Designing a nanobody against a DUF1858 domain-containing protein

The target was a DUF1858 domain-containing protein from a Trueperaceae bacterium.

Target sequence: MDPLTVGDVAKMKMAQLLRGAPEARAVLQRHGVDPLQRCHSAALNHMTLKQVLGRTCPVDDVEATLADLLELLGG

Starting nanobody, numbered sequentially along the chain: QVQLVESGGGLVQAGGSLRLSCAASGFTSPINIMAWYRQAPGKEREWVAAIPSTNGSTRYADSVKGRFTISRDNAKNTVYLQMNSLKPEDTAVYYCNVFEIFRGGGAYDYWGQGTQVTVSA

All structures and changes in binding described here were predicted by computation, and none was measured.

Round 1 introduced p.Gly106Pro and p.Ala107Gly into the nanobody's CDR3, and the result was expected to be a much weaker binder than the starting design. Gly106 had made no lasting contact, while the backbone of Ala107 had hydrogen-bonded to the target's Gln16. The variant could not be placed reliably on the target. Proline restricts a backbone and glycine loosens it, so either may have disturbed the loop.

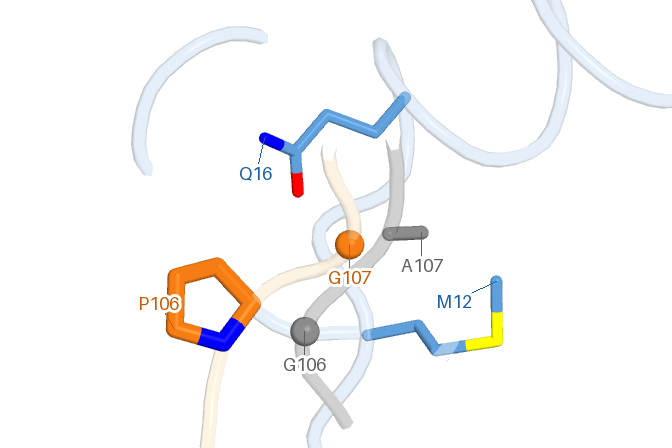
Positions of p.Gly106Pro and p.Ala107Gly near target Met12 and Gln16, with old side chains gray, new ones orange and target residues blue. Dashes in these pictures mark polar contacts in a single prediction; only those that persist from model to model count as bonds in the text.

In round 2, p.Ile33Arg in CDR1 was expected to make a stronger binder, and it became the running best. Ile33 had simply rested against the target's Leu73. Arginine kept that contact, added one with Ala21, hydrogen-bonded to the backbone of Gly20 and formed a salt bridge with Glu23. Its long stem and charged tip seem to suit a site where nonpolar residues lie beside an acid. The gain came even though the nanobody lost two salt bridges, from its Arg103 to target Asp8 and from its Asp109 to target Arg19.

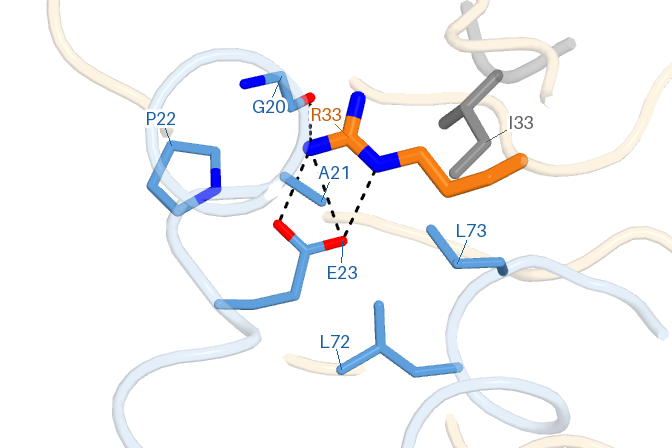
The p.Ile33Arg replacement with target Gly20, Ala21, Glu23 and Leu73.

Round 3 paired p.Ser29Phe with p.Arg33Thr, both in CDR1, for a design expected to be a far weaker binder than the running best. Ser29 had only grazed the target's Met1, and the new complex was too uncertain to read. Threonine is short and uncharged, so it could not replace arginine's salt bridge, though the bulky phenylalanine may also have contributed.

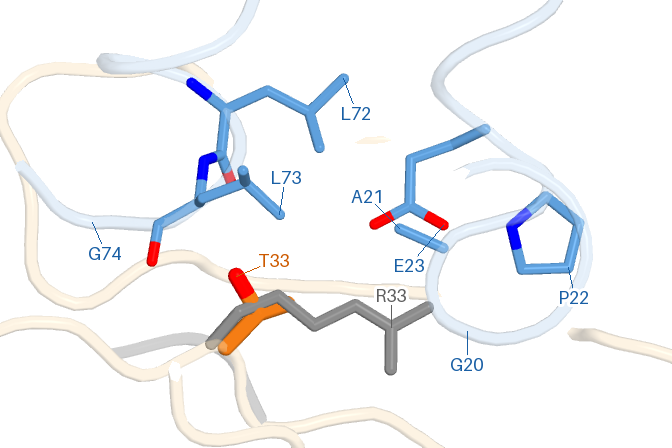
The p.Arg33Thr variant laid onto the earlier design's pose, near target Gly20, Glu23 and Leu73.

With p.Arg33Ala and the CDR3 replacement p.Gly105Val, round 4 was expected to yield a much weaker binder. No dependable binding position emerged. Alanine removed nearly all of the side chain that had reached the target's Gly20 and Glu23. Gly105 had lain lightly against target Asp8, Lys11, Met12 and Gln16, where a branched valine might not fit.

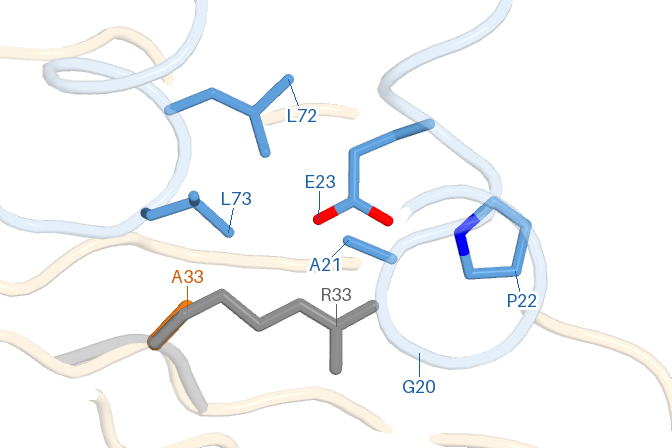
The p.Arg33Ala variant overlaid on the earlier design's pose, with target Gly20, Ala21 and Glu23.

Round 5 changed CDR3 through p.Glu100Arg and p.Arg103Asn, and this design, expected to be a stronger binder, became the running best. Glu100 had made no steady contact, and Arg100 only brushed the target's Met1. Arg103 had formed a salt bridge with target Asp2 and leaned on Asp8. Asn103 touched both and hydrogen-bonded to Asp8 and to the backbone of Asp2 and Pro3. A compact amide may fit this stretch better than a long charged chain, although neither replacement was tested alone. The nanobody's Asn32 also gained a hydrogen bond to the backbone of target Gly74, and its Phe102 met target Met1.

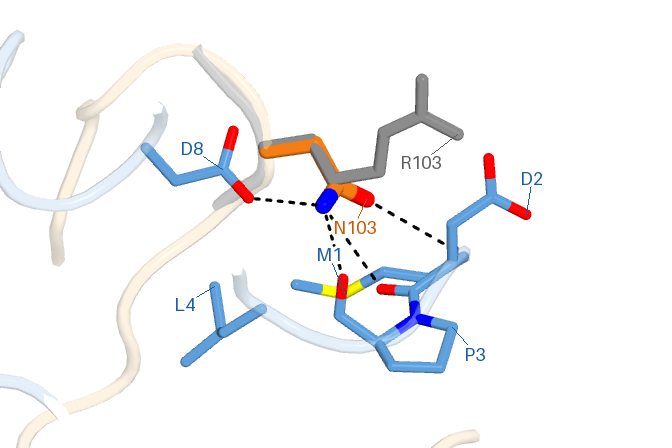
The p.Arg103Asn replacement among target Asp2, Pro3 and Asp8.

The replacements in round 6, p.Arg33Val and p.Asn103Thr, were expected to produce a far weaker binder. The modelled complex was unreliable. Valine cannot supply arginine's polar bonds to the target's Gly20 and Glu23, and threonine probably could not reproduce asparagine's hydrogen bonds to Asp2, Pro3 and Asp8. Two anchoring points may have gone at once.

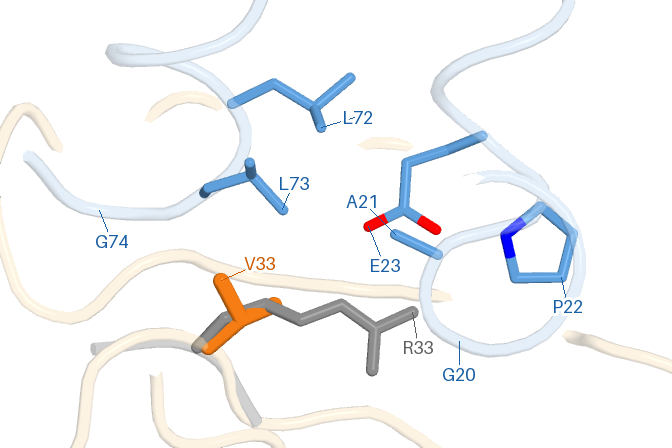
The p.Arg33Val variant placed on the earlier design's pose, beside target Gly20, Glu23 and Leu73.

Round 7 tried p.Arg33Pro alone, and a much weaker binder was expected. This single change was enough to leave the nanobody without a credible position on the target. Proline offers nothing to match arginine's salt bridge with target Glu23 or its hydrogen bond to Gly20, and its ring may also have distorted CDR1.

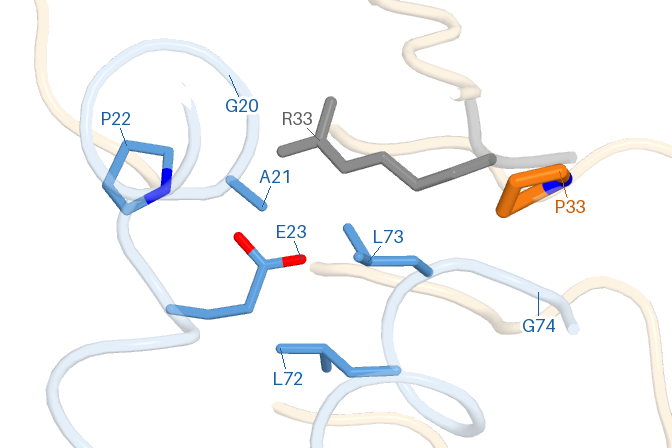
The p.Arg33Pro replacement near target Gly20, Ala21, Glu23 and Leu73.

In round 8, p.Ser29Asp and p.Asn32Lys left predicted binding about the same, so the running best stayed. Asp29 skimmed the target's Met1 just as serine had. Lys32 gave up asparagine's hydrogen bond to the backbone of target Gly74 but lay against both Gly74 and Leu4, which may have been a roughly even trade.

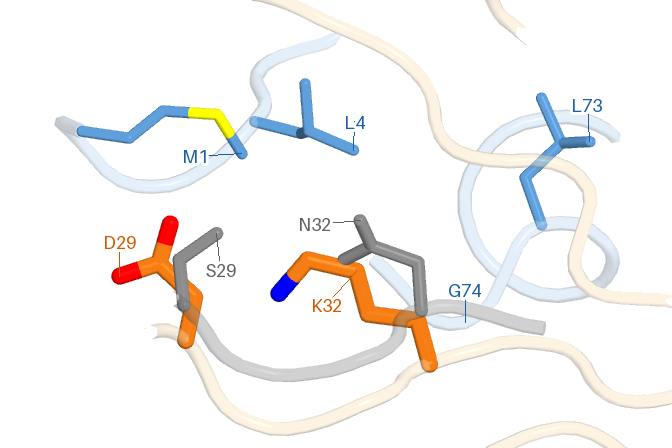
The p.Ser29Asp and p.Asn32Lys replacements with target Met1, Leu4 and Gly74.

Round 9 made p.Pro52Tyr and p.Thr54Asn in CDR2, giving a design expected to be neither a stronger nor a weaker binder, and it was not kept. Both original residues had touched the target only lightly. Tyr52 hydrogen-bonded to target Glu23 and pressed against Leu72 and Leu73, while Asn54 bonded to the backbone of Gly74. However, the nanobody's Asn32 shifted from target Gly74 to Leu73, and its Arg33 lost contact with Leu73. The new contacts may largely have displaced existing ones.

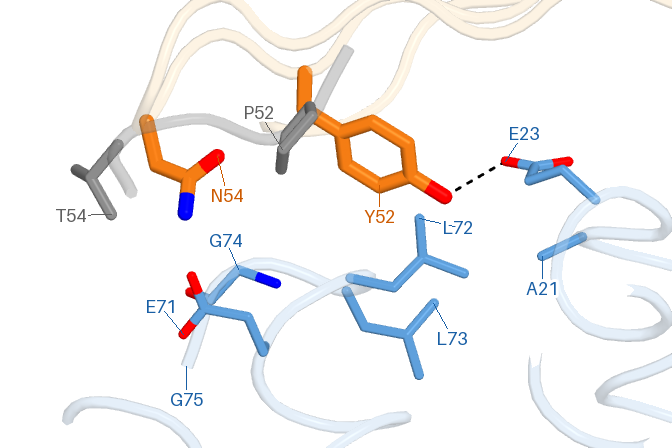
The p.Pro52Tyr and p.Thr54Asn replacements beside target Glu23, Leu72, Leu73 and Gly74.

Round 10 combined p.Arg33Ile with p.Gly105Arg, and the expectation was a far weaker binder. No trustworthy complex was obtained. Isoleucine could not make arginine's polar bonds to the target's Gly20 and Glu23. Meanwhile, a large positive side chain replaced a glycine lying near target Lys11, so crowding or repulsion may have added to the loss.

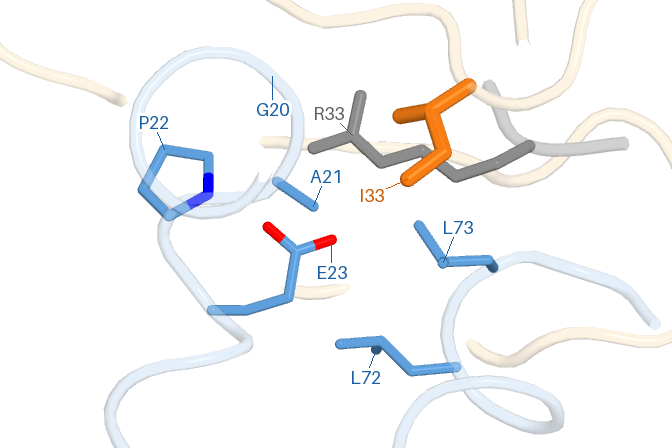
The p.Arg33Ile replacement near target Gly20, Glu23 and Leu73.

For round 11, p.Asn32Val and p.Phe99Met gave what was expected to be a weaker binder. Val32 lost the hydrogen bond to the target's Gly74 and made only glancing contacts. In CDR3, Phe99 had covered target Met12, Gln16, Gly20, Ala21 and Leu73, whereas methionine kept just Gln16 and Gly20. A broad ring probably fills this largely nonpolar patch better than a thin chain, though the pairing leaves that unproven. A restored salt bridge between the nanobody's Asp109 and target Arg19 did not make up the difference.

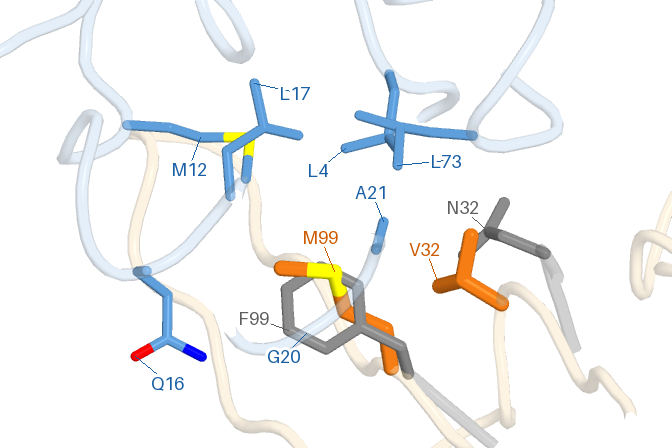
The p.Asn32Val and p.Phe99Met replacements with target Met12, Gln16, Gly20, Ala21 and Leu73.

Round 12 tested p.Arg33Ile by itself, and the design was expected to be a much weaker binder. Isoleucine held on to the target's Leu73 but lost the Glu23 salt bridge, the Gly20 hydrogen bond and the Ala21 contact. The neighbouring Asn32 also let go of target Gly74. Although the nanobody's Tyr37 and Thr54 found new hydrogen bonds to the target backbone, these apparently could not substitute for the arginine.

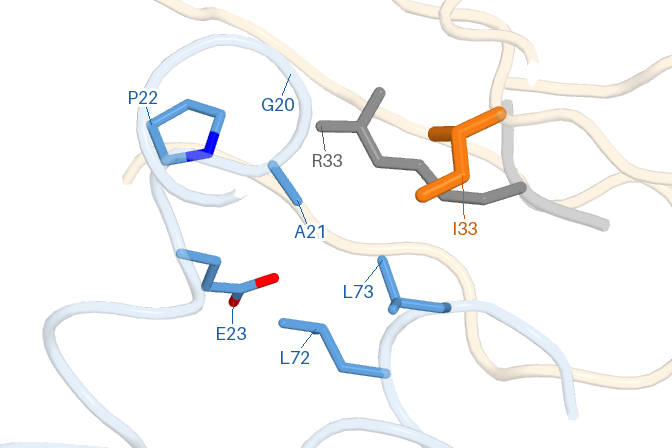
The p.Arg33Ile replacement among target Gly20, Ala21, Glu23 and Leu73.

In round 13, p.Asn32Thr made no real difference to predicted binding, and the running best was retained. Threonine only brushed the target's Leu73 and Gly74, without asparagine's hydrogen bond. Together with round 8, this suggested that the bond from position 32 was dispensable.

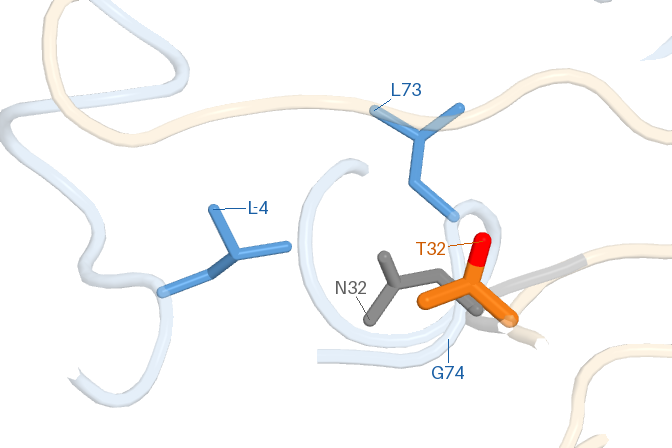
The p.Asn32Thr replacement near target Leu73 and Gly74.

Round 14 brought p.Asn103Leu and p.Gly104His into CDR3, where they were expected to make a weaker binder. Leucine still touched the target's Asp8, but its nonpolar side chain made none of asparagine's hydrogen bonds. His104 kept glycine's backbone bond to Asp8 and added a bond to target Lys11, while the nanobody's Ala107 lost its bond to target Gln16. The lost polar contacts plausibly outweighed the new ones.

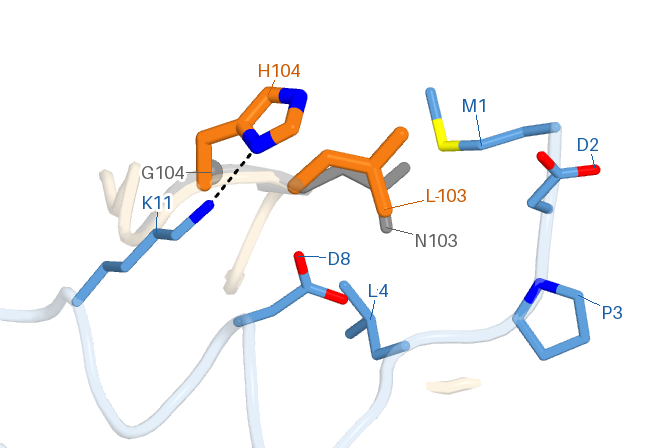
The p.Asn103Leu and p.Gly104His replacements beside target Asp2, Pro3, Asp8 and Lys11.

After p.Pro52Asn and p.Phe102Lys in round 15, the nanobody was expected to be a weaker binder. Asn52 gained a hydrogen bond to the backbone of the target's Glu71, which proline had merely skimmed. Lys102 lost phenylalanine's contact with target Met1 and hardly reached Leu4 and Asp8. Contacts from the nanobody's Arg33 to target Leu73 and from its Ala107 to target Gln16 also disappeared, so the cost may have been spread across the interface.

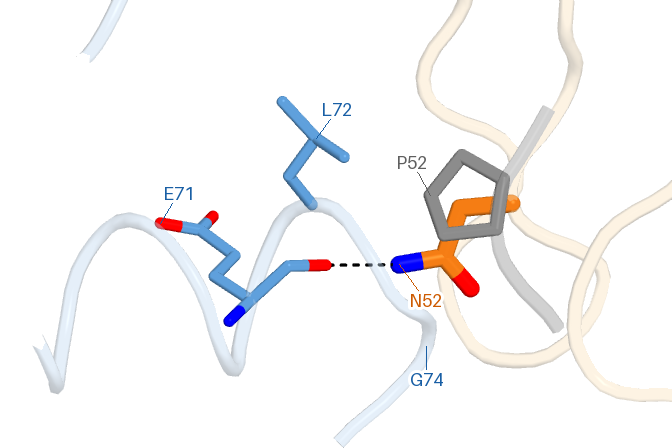
The p.Pro52Asn replacement with target Glu71, Leu72 and Gly74.

Round 16 put p.Ala50Leu in CDR2 and p.Asp109Ser in CDR3, a combination expected to be a far weaker binder. The direct contacts explained little, since position 50 stayed in slight contact with the target's Glu23, and position 109 with Gly20. Elsewhere, the nanobody's Arg33 lost its hydrogen bond to target Gly20, and its Asn32 left target Gly74. The larger leucine may have nudged CDR1, but that was not tested separately.

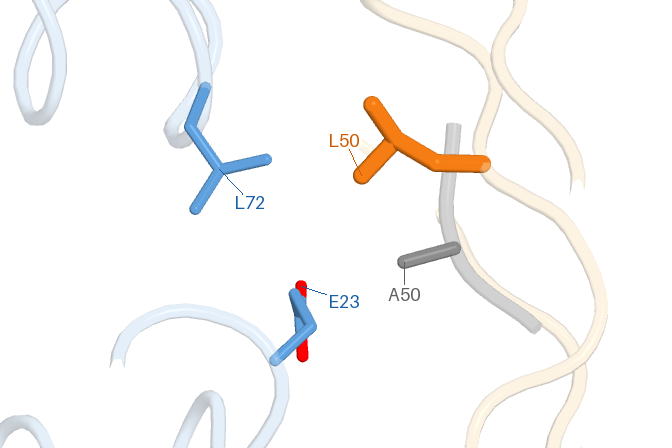
The p.Ala50Leu replacement near target Glu23 and Leu72.

In round 17, p.Pro52Ile and p.Phe102Tyr resulted in a design expected to be a much weaker binder. Ile52 settled against the target's Gly74, while Tyr102 kept only a faint version of phenylalanine's contact with Met1. The framework's Trp47 lost target Pro22, and CDR2's Arg59 moved from target Glu23 to Leu72. These modest shifts did not account for so large a drop, which came despite Asp109 regaining its salt bridge to target Arg19.

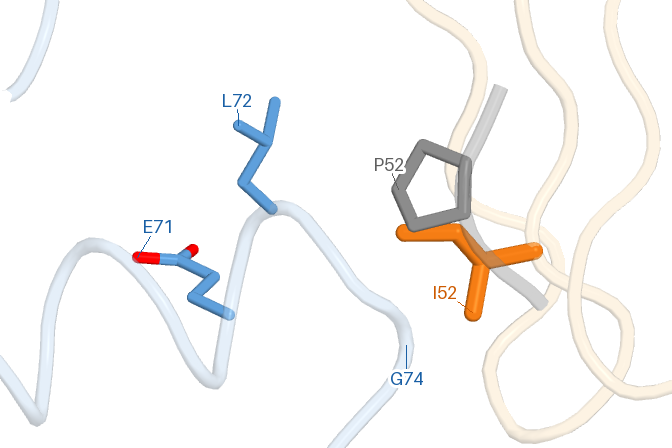
The p.Pro52Ile replacement beside target Glu71, Leu72 and Gly74.

Round 18 joined p.Ser53Met in CDR2 with p.Asp109Gln in CDR3, and the result, expected to be a stronger binder, took over as the running best. Gln109 lay against the target's Gly20, which the shorter aspartate had scarcely reached. Met53 made no steady contact, whereas serine had grazed target Gly74, but its neighbours engaged more closely. Pro52 met target Leu72, and Thr54 and Asn55 hydrogen-bonded to the backbone of target Gly74 and Glu71, respectively. The benefit could have come from glutamine's reach, a better seated CDR2, or both.

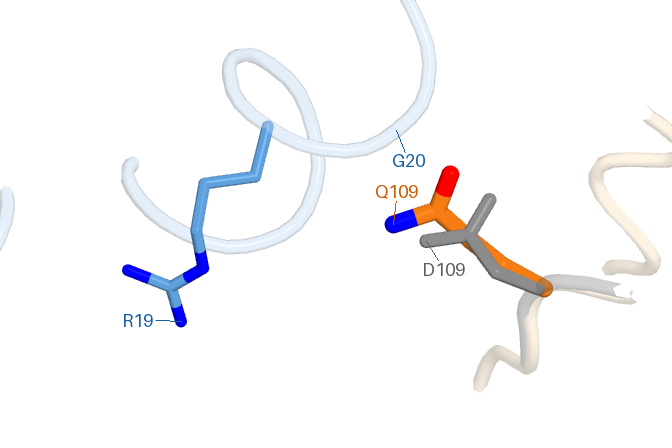
The p.Asp109Gln replacement with target Arg19 and Gly20.

Round 19 applied p.Arg33Ile to this running best, and a weaker binder was expected. Isoleucine again kept only the target's Leu73, giving up Gly20, Ala21 and Glu23. The nanobody's Asn32 and Pro52 also lost their contacts with target Gly74 and Leu72. The penalty was smaller than in round 12, perhaps because the newer replacements helped hold the interface together.

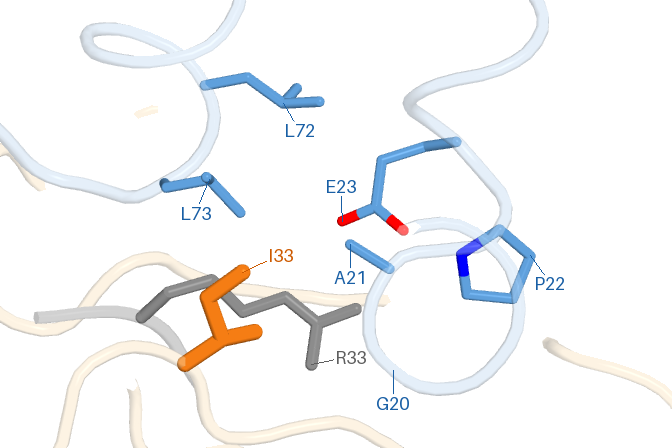
The p.Arg33Ile replacement alongside target Gly20, Ala21, Glu23 and Leu73.

The best design overall was the one from round 18, carrying p.Ile33Arg, p.Ser53Met, p.Glu100Arg, p.Arg103Asn and p.Asp109Gln. It was expected to be a far stronger binder than the starting nanobody, and its interface was predicted with confidence.

Final sequence: QVQLVESGGGLVQAGGSLRLSCAASGFTSPINRMAWYRQAPGKEREWVAAIPMTNGSTRYADSVKGRFTISRDNAKNTVYLQMNSLKPEDTAVYYCNVFRIFNGGGAYQYWGQGTQVTVSA

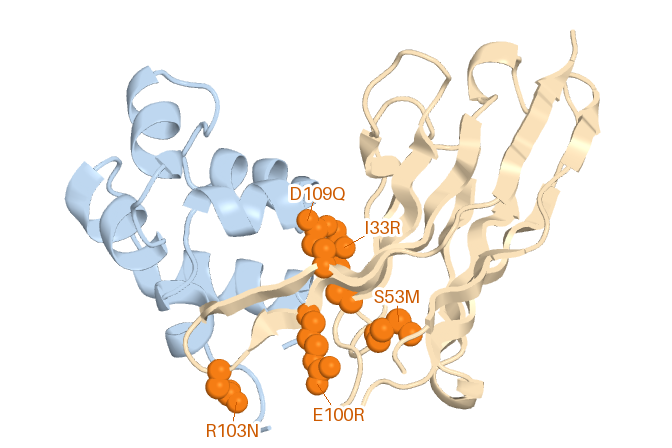
The whole final complex, with the target pale blue, the nanobody pale orange and side chains that differ from the start shown as orange spheres.

Above all, the predictions favored arginine at nanobody position 33, where one side chain could lie along the target's Ala21 and Leu73 while bonding to Gly20 and Glu23. Around it, they favored nonpolar cover, with the nanobody's Phe99 and Ile101 over target Met12 and Leu73, and the framework's Tyr37 and Trp47 against target Pro22. At the edges, the favored design used neutral polar groups: Asn103 for target Asp2, Pro3 and Asp8, Gln109 for target Gly20, and Thr54 and Asn55 for the backbone of target Gly74 and Glu71. The backbone of its Gly104 and Ala107 held target Asp8 and Gln16.

The clearest thing to avoid, by these predictions, was replacing the nanobody's Arg33 with a shorter, uncharged residue. Replacing its Phe99, Phe102 or Asn103, or its small residues at 50 and 104 to 107, also went with weaker predicted binding, though only in paired changes. Position 32 tolerated lysine or threonine, and neither extra contacts from position 52 nor a salt bridge to target Arg19 was enough to improve a design.